A nanobody against a bacterial methylated-DNA--[protein]-cysteine S-methyltransferase

The surface that the binder covers on this methyltransferase is made of helices and neighbouring loops, including a proline-rich, acidic stretch near the C-terminus. It offers a mixture of nonpolar side chains, polar groups and exposed backbone.

Target sequence: MEQTGKRAAHGPEEFYEEVYSIVRQIPPGKVLTYGAIARMMGRPRHARLVGRALWGTPSGRGIPCHRVVNSRGGTAPGWDGQRNLLENEGVPFHRNGRVVLERCLWQPDGEPPDE

Starting nanobody: QVQLQESGGGLVQAGGSLRLSCAASGITLKYNEAAWYRQTPGKQRERIAIIVSVYYTKYVDSVKGRFTISRDDAKNTMYLQMNSLIPEDTAVYYCNLRRTDEYGTYNFWGRGTQVTVSS

The two are predicted to dock like this:
């Protein structure tokens, strides 16, 4: 490893901060999946590490972790309030309790909304 | 107070290159939807490039392969490298950040920097 460190792979702190950076960008009423975040980070096989980073998020950071769901639209196990947070933002749910991904998956390269 | 300041515009001959910079204060670039727009007189602003992360950038077809968006998180500055410029790239270029919180969506714009490409 060069002593400059500029070519080093992601370290644990850098990985977590990049996850938080992407999650902060998700608009209210939209969601991403753990896998989508991992792909946006250039780490497509690291969706579990994304989940680990979000599970460990300090509560005072204001990171909208509730906007992240699994690949089937499922909310985080053991987080009873996540659905209510999403519903308050207008996120639709199927009767089986999963998010309707086709209506609320965030597409950053989509048509920009008007002011 | 949020401020976005573009720089690096100017006059360049066709085939040339320019690098635009957008320095931000009062807002953290990497936590917000970041984009470059351009506008010619009498037309609506066109979003030409977005950056979500170093691994997720997108471009409109007219600039793909010629323009590269990037950012330097330590300097809180976004860039647009513009290569192989053509007269049709003549426009005012704006950086844009869009922040969304529980109170709404807020767009922040720079003042713009003129790019003029002569034939």
């Amino acid at each position: 490893m060069e002593q400059t460190g500029k070519r080093a792979a992601h370290g644990p702190e850098e990985f977590y901060e990049e996850v938080y950076s992407i999650v902060r960008q998700i608009p209210p009423g939209k969601v991403l999946t753990y896998g989508a975040i991992a792909r946006m980070m250039g780490r497509p096989r690291h969706a579990r590490l994304v989940g680990r980073a979000l599970w460990g998020t300090p509560s005072g950071r204001g990171i909208p972790c509730h906007r992240v769901v699994n690949s089937r639209g499922g909310t985080a196990p053991g987080w009873d309030g996540q659905r209510n947070l999403l519903e308050n933002e207008g996120v639709p749910f199927h009767r089986n309790g999963r998010v309707v991904l086709e209506r609320c998956l965030w597409q950053p390269d989509g048509e920009p909304p008007d002011e | 107070q949020v401020q976005l300041q573009e720089s690096g515009g100017g006059l360049v001959q066709a085939g040339g290159s320019l690098r635009l910079s957008c320095a931000a204060s009062g807002i953290t670039l990497k936590y917000n939807e970041a984009a470059w727009y351009r506008q010619t007189p009498g037309k609506q602003r066109e979003r030409i490039a977005i950056i979500v992360s170093v691994y997720y950038t997108k471009y409109v077809d007219s600039v793909k392969g010629r323009f590269t968006i990037s950012r330097d998180d330590a300097k809180n500055t976004m860039y647009l490298q513009m290569n192989s410029l053509i007269p049709e790239d003549t426009a005012v270029y704006y950086c844009n950040l869009r922040r969304t919180d529980e109170y709404g969506t807020y767009n922040f714009w720079g003042r713009g920097t003129q790019v003029t490409v002569s034939s």

Residues are numbered sequentially along each chain, with no antibody numbering scheme. All structures and effects on binding are a model's plausible estimates, not measurements. Each trial makes replacements in the nanobody and is compared with the parent sequence, the best design up to that point.

1. Does binding rise after I50W/S53Q/D101K? No, it is predicted to fall sharply, and the complex cannot be placed reliably. In the parent's CDR2, I50 rests against target P108 and D109, while S53 hydrogen-bonds to the backbone of target M40. D101, in CDR3, only grazes target P28. Larger side chains may crowd the CDR2 contacts, though no single replacement can be blamed.

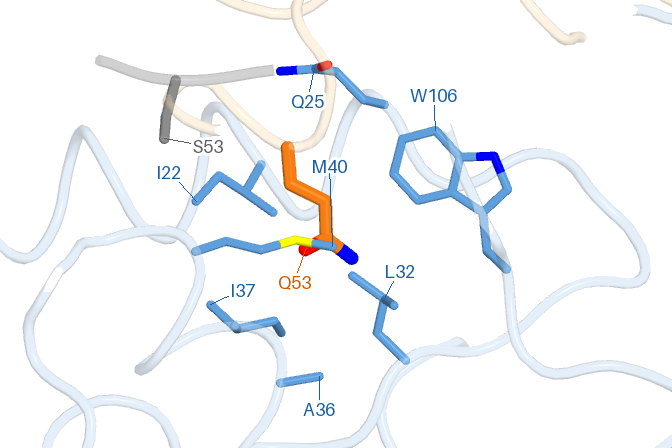
S53Q laid onto the parent's pose near target I22, Q25 and M40, with the old side chain gray, the new one orange and target residues blue. Throughout, dashed lines are the polar contacts of just the one model drawn; only those that persist from model to model count as bonds in the text.

2. Does I50Y/I51Q help or harm? It harms predicted binding badly, leaving no trustworthy pose. An aromatic ring again replaces the isoleucine against target P108 and D109, and may be too bulky there. I51 hardly reaches target Q25, so any cost of making it polar might lie in the nanobody's own fold.

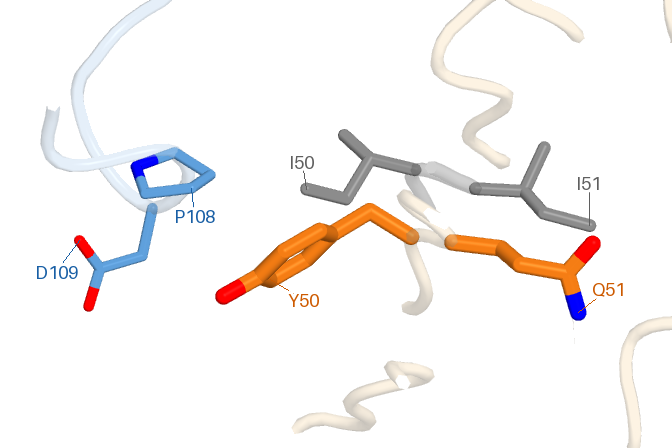
I50Y/I51Q with target P108 and D109.

3. Is V52N/Y56W a gain, a loss or neutral? A large predicted loss, with the placement uncertain. The parent's V52 sits against target I22 and P108 and makes a backbone hydrogen bond to Q25, while its Y56 lies on target M40 and P108. A polar amide and a larger ring may both suit this nonpolar patch poorly.

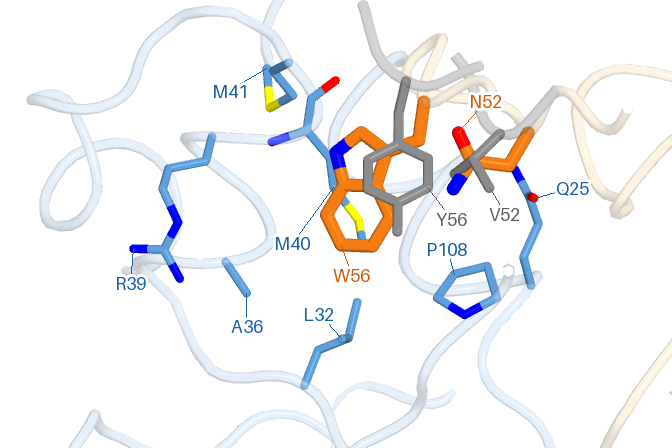
V52N/Y56W laid onto the parent's pose near target Q25, M40 and P108.

4. What happens if we go with V52L/Y55R? Predicted binding gets much weaker. L52 keeps the backbone bond to target Q25 and still touches P108, but trades I22 for M40 and W106. R55 holds target M41 and loses G42. Elsewhere, binder I50 leaves target P108 and binder R98 leaves P113, suggesting that the longer side chains disturb the wider fit.

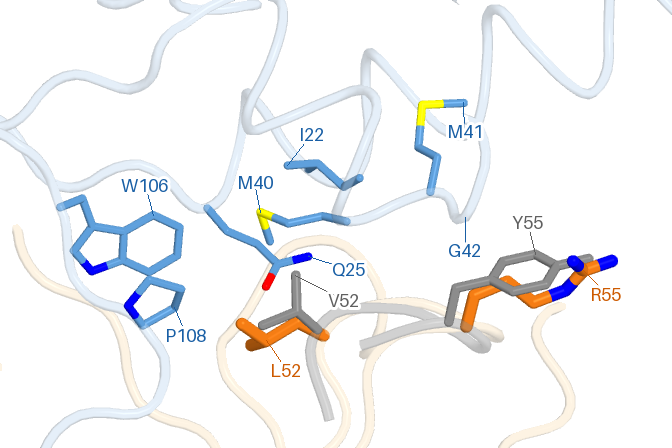
V52L/Y55R with target I22, M40, M41, W106 and P108.

5. Does binding increase with I51V/D101S? No, the prediction drops steeply and yields no dependable pose. The parent's I51 and D101 only brush target Q25 and P28, respectively, so their contacts do not explain this result.

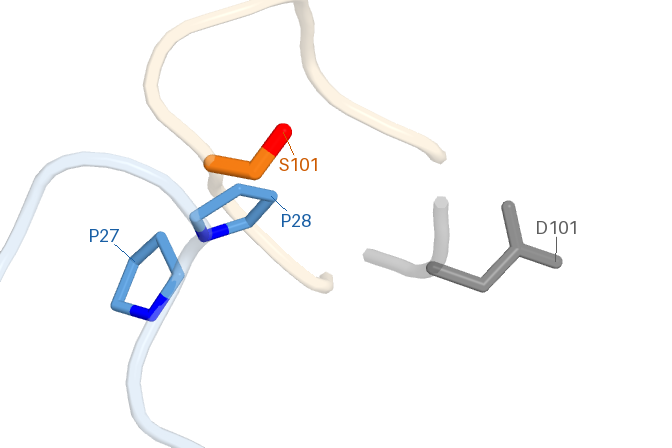
D101S laid onto the parent's pose beside target P27 and P28.

6. Plainly, does V52A/Y55F help or harm? It does great harm in the model, which cannot settle on a pose. Alanine removes much of the side chain that meets target I22 and P108, and phenylalanine removes the hydroxyl from the ring over target M41 and G42. Underfilling position 52 is a plausible cause.

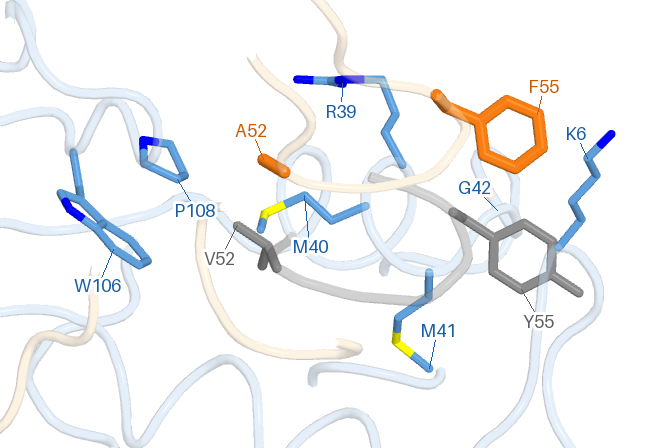
V52A/Y55F with target M40, M41, G42 and P108.

7. How should we label N32G/Y56L: gain, loss or neutral? A heavy computed loss, with no reliable arrangement of the chains. Leucine lacks the flat face that Y56 presents to target M40 and P108. N32 scarcely meets target Q25, but a glycine there might loosen CDR1.

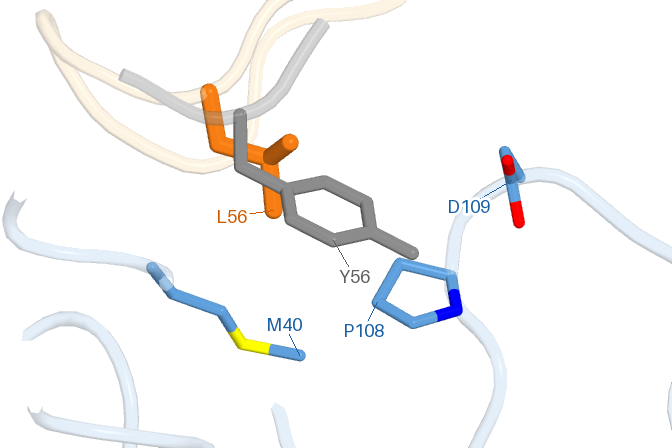
Y56L with target M40, P108 and D109.

8. What becomes of binding with V54P/Y55M? It is predicted to improve. M55 packs against target M41 and G42 just as tyrosine does, so a ring seems unnecessary here. P54, like valine, grazes target E18, and now also K6. Proline may steady the CDR2 turn, but the contacts change too little to explain the gain. Both replacements enter the parent sequence.

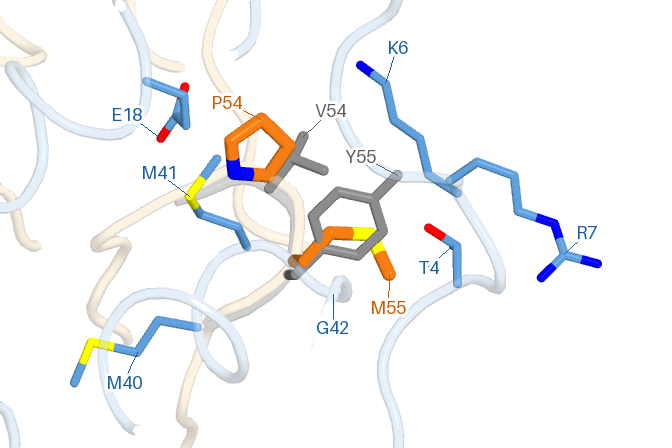
V54P/Y55M with target K6, E18, M41 and G42.

9. Does binding rise after V52T/S53F? No, it falls a long way in the prediction, and the pose becomes doubtful. In this parent, S53 touches target I22 as well as bonding to the M40 backbone. Phenylalanine is far larger and has no hydroxyl to offer. Threonine keeps valine's shape but brings polarity toward target I22 and P108.

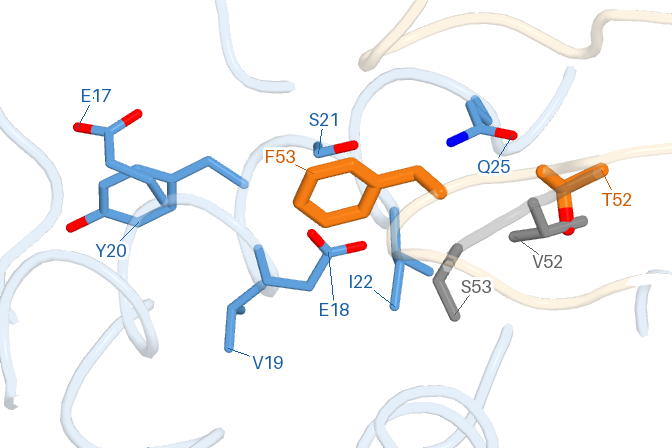
V52T/S53F laid onto the parent's pose near target S21, I22 and Q25.

10. Does M55S/Y103T/N107D help or harm? Neither, really: predicted binding is about the same. S55 stays against target M41 and gives up G42, but adds a hydrogen bond to the M41 backbone, perhaps an even trade. CDR3 positions 103 and 107 make no steady target contact before or after. The parent sequence stays.

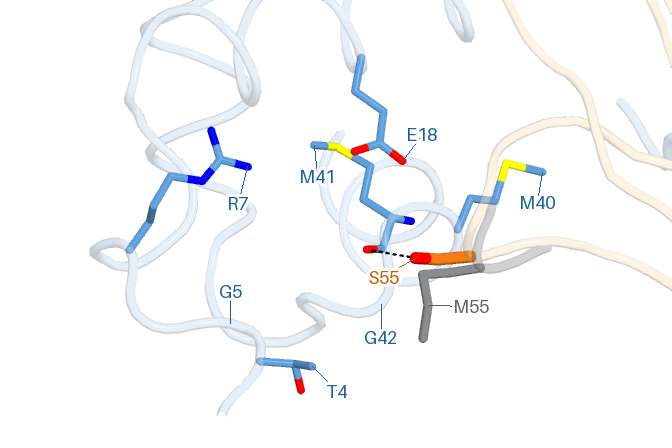
M55S with target M40, M41 and G42.

11. Is Y31W/I51S/Y59G a gain, a loss or neutral? A severe modelled loss, without a credible pose. Y31, in CDR1, lies against target S21 and R24, where tryptophan may not fit. I51 and Y59 have little or no target contact, but shrinking both could weaken the support for CDR2.

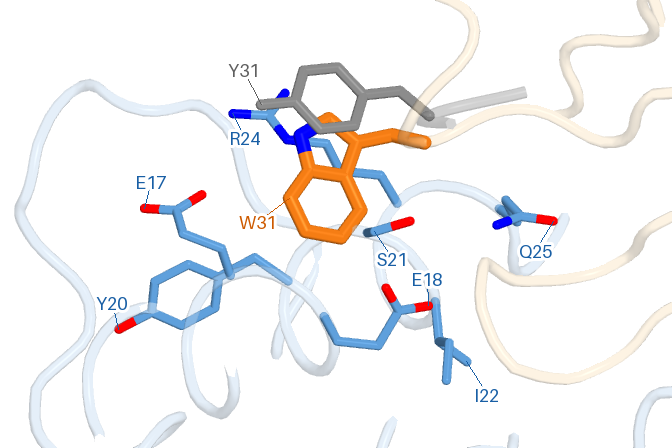
Y31W laid onto the parent's pose near target S21 and R24.

12. What happens with Y56S/D101F? Binding is expected to get far weaker, and the docking is uncertain. Serine cannot cover target M40 and P108 as the tyrosine ring does. Phenylalanine could in principle pack on target P28, which D101 just reaches, but there is no sign that it compensates.

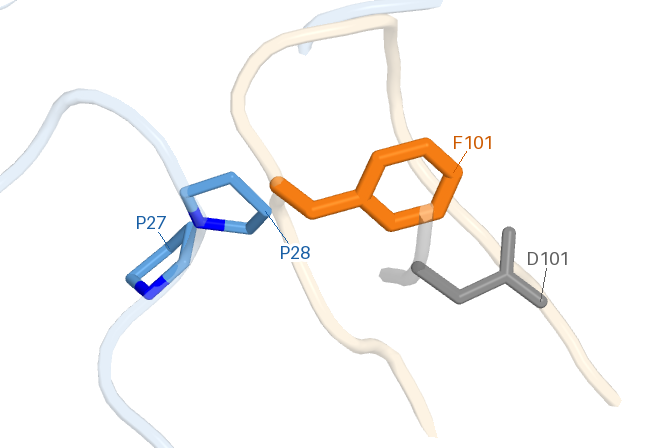
D101F laid onto the parent's pose beside target P27 and P28.

13. Does binding go up after Y31D/E33D? No, it is computed to fall greatly, with no convincing pose. The parent's Y31 packs against target S21 and R24, and its E33 against target W106. Both aspartates are shorter, and the possibility of pairing with R24 apparently does not make up for the changes.

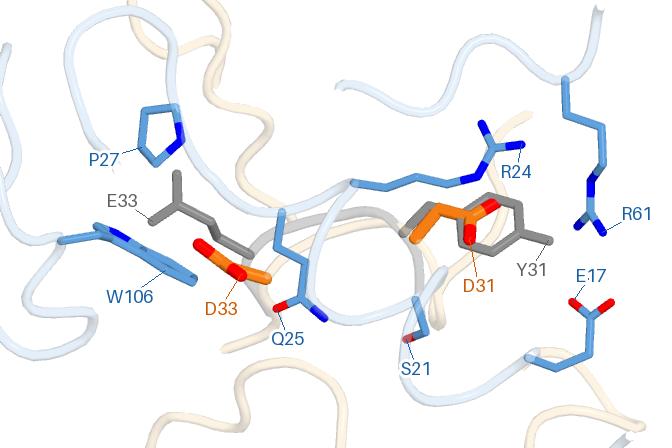
Y31D/E33D laid onto the parent's pose near target S21, R24 and W106.

14. Does E33T/Y103T help or harm? It helps, according to the prediction. Binder position 33 exchanges packing on target W106 for a hydrogen bond to Q25, while 103 still has no steady contact. The pose shifts: framework R47 gains packing on target D109, and binder K30 loses its packing on S21. Shedding a negative charge near the target's acidic tail may contribute. Both replacements are carried forward.

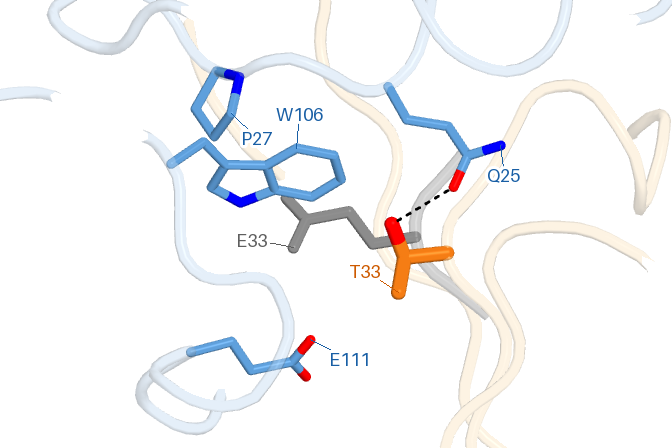
E33T with target Q25, P27, W106 and E111.

15. Do we call T33L/N96V/R98K a gain, a loss or neutral? Neutral, as modelled. L33 gives up the hydrogen bond and merely brushes target Q25, W106 and P108, so that bond looks dispensable. K98 preserves the salt bridge that R98 makes to target E111 in this parent, and position 96 has no steady contact either way. Binder R47 loses its packing on target D109. The parent sequence is retained.

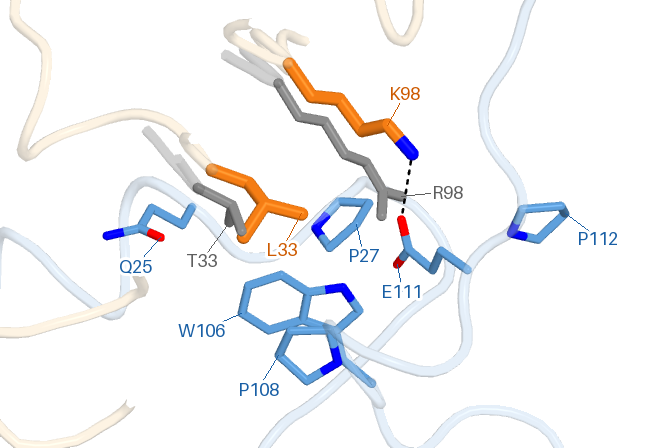
T33L/R98K with target Q25, W106, P108 and E111.

16. What happens if we go with K30R/T100S/G104R? Predicted binding improves. K30 makes only backbone hydrogen bonds, to target S21 and Q25. R30 still bonds to both and adds salt bridges to target E14 and E18, which suit its broad, positive guanidinium group. S100 trades packing on target P27 and P28 for a hydrogen bond to the Q25 backbone, and R104 grazes P28. Framework R71 also pairs with target E18, and binder D101 makes a backbone bond to target R67, although binder D73 comes near the like-charged E18. The credit cannot be divided, and all three replacements are kept.

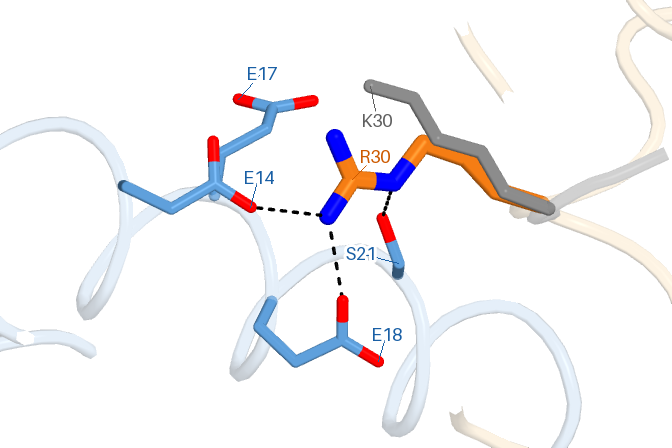
K30R with target E14, E17, E18 and S21.

17. Does binding rise after Y31F/S53I/Y56P? No, a steep fall is predicted, and the pose is unresolved. The binder loses a hydroxyl near target S21 and R24, the hydroxyl near the M40 backbone, and the ring on M40 and P108. Proline may also distort CDR2. Any of these could matter.

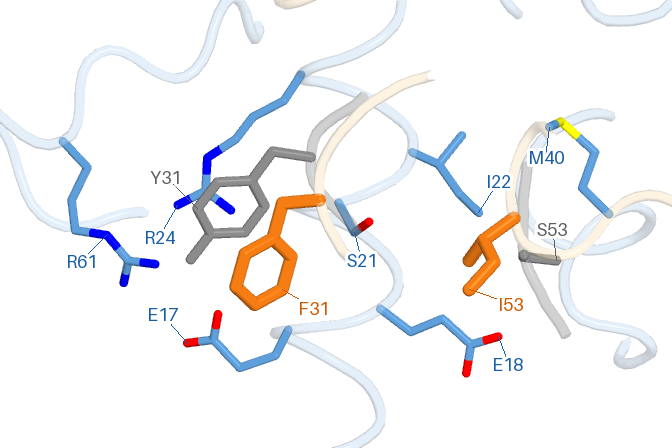
Y31F/S53I with target S21, I22, R24 and M40.

18. Does R30L/P54R/Y56M help or harm? It harms predicted binding. L30 keeps contact with target S21 but loses both salt bridges and the Q25 bond. The binder's R71–E18 and D101–R67 links to the target disappear too, as does D73's unfavourable approach to E18. R54 only skims target E18, and M56 still packs on M40 and P108, so lost charge pairing is the likeliest explanation.

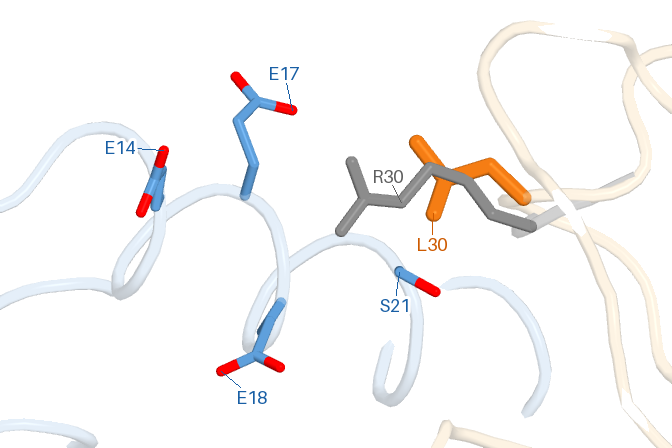
R30L with target E14, E17, E18 and S21.

19. Is P54L/Y56T a gain, a loss or neutral? A large loss in the model, with no secure pose. Leucine removes proline's backbone constraint at a position that hardly meets target E18. Threonine is probably too short to span target M40 and P108.

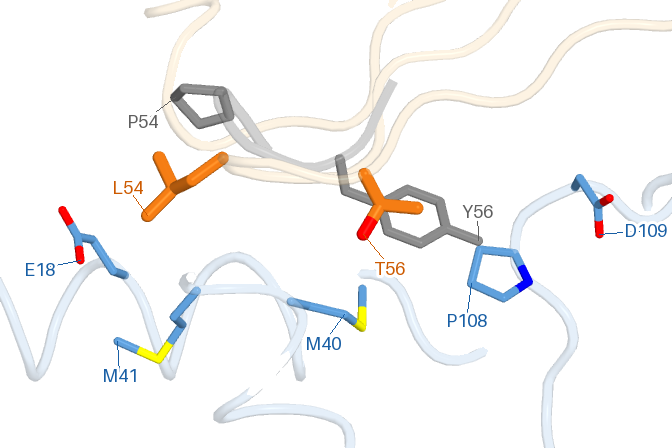
P54L/Y56T with target E18, M40 and P108.

The best design overall comes from trial 16 and carries K30R/E33T/V54P/Y55M/T100S/Y103T/G104R. It is predicted to bind far better than the starting nanobody, with a confidently modelled interface.

Final nanobody: QVQLQESGGGLVQAGGSLRLSCAASGITLRYNTAAWYRQTPGKQRERIAIIVSPMYTKYVDSVKGRFTISRDDAKNTMYLQMNSLIPEDTAVYYCNLRRSDETRTYNFWGRGTQVTVSS

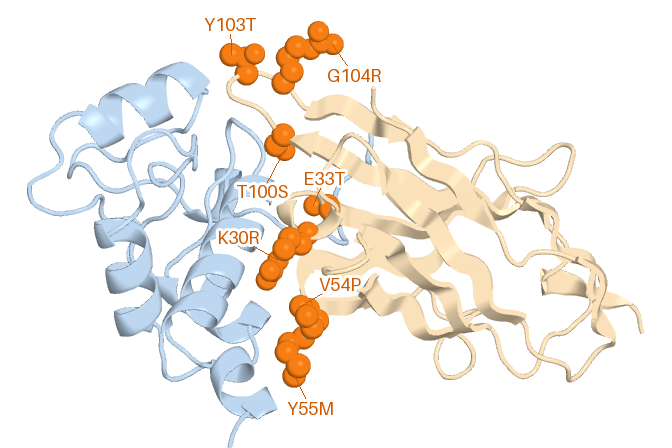
The final complex, with the target pale blue, the binder pale orange and side chains that differ from the start as orange spheres.

What does this target want? The predictions favor a closely fitted CDR2 over target I22, M40 and P108: isoleucine at binder position 50, valine at 52, a small hydroxyl at 53 and tyrosine at 56. They also favor tyrosine at 31, against target S21 and R24. Every variant that alters one of these fares worse, though always alongside other replacements.

Around that core, the predictions favor arginine at 30, facing target E14 and E18 with support from framework R71, and serine at 100, reaching the Q25 backbone. They prefer an uncharged residue at 33 and accept methionine or serine at 55, next to proline at 54. The things to avoid are extra bulk at 50 and 53, changes of size or polarity at 52, short side chains at 56, and loss of the positive charge at 30.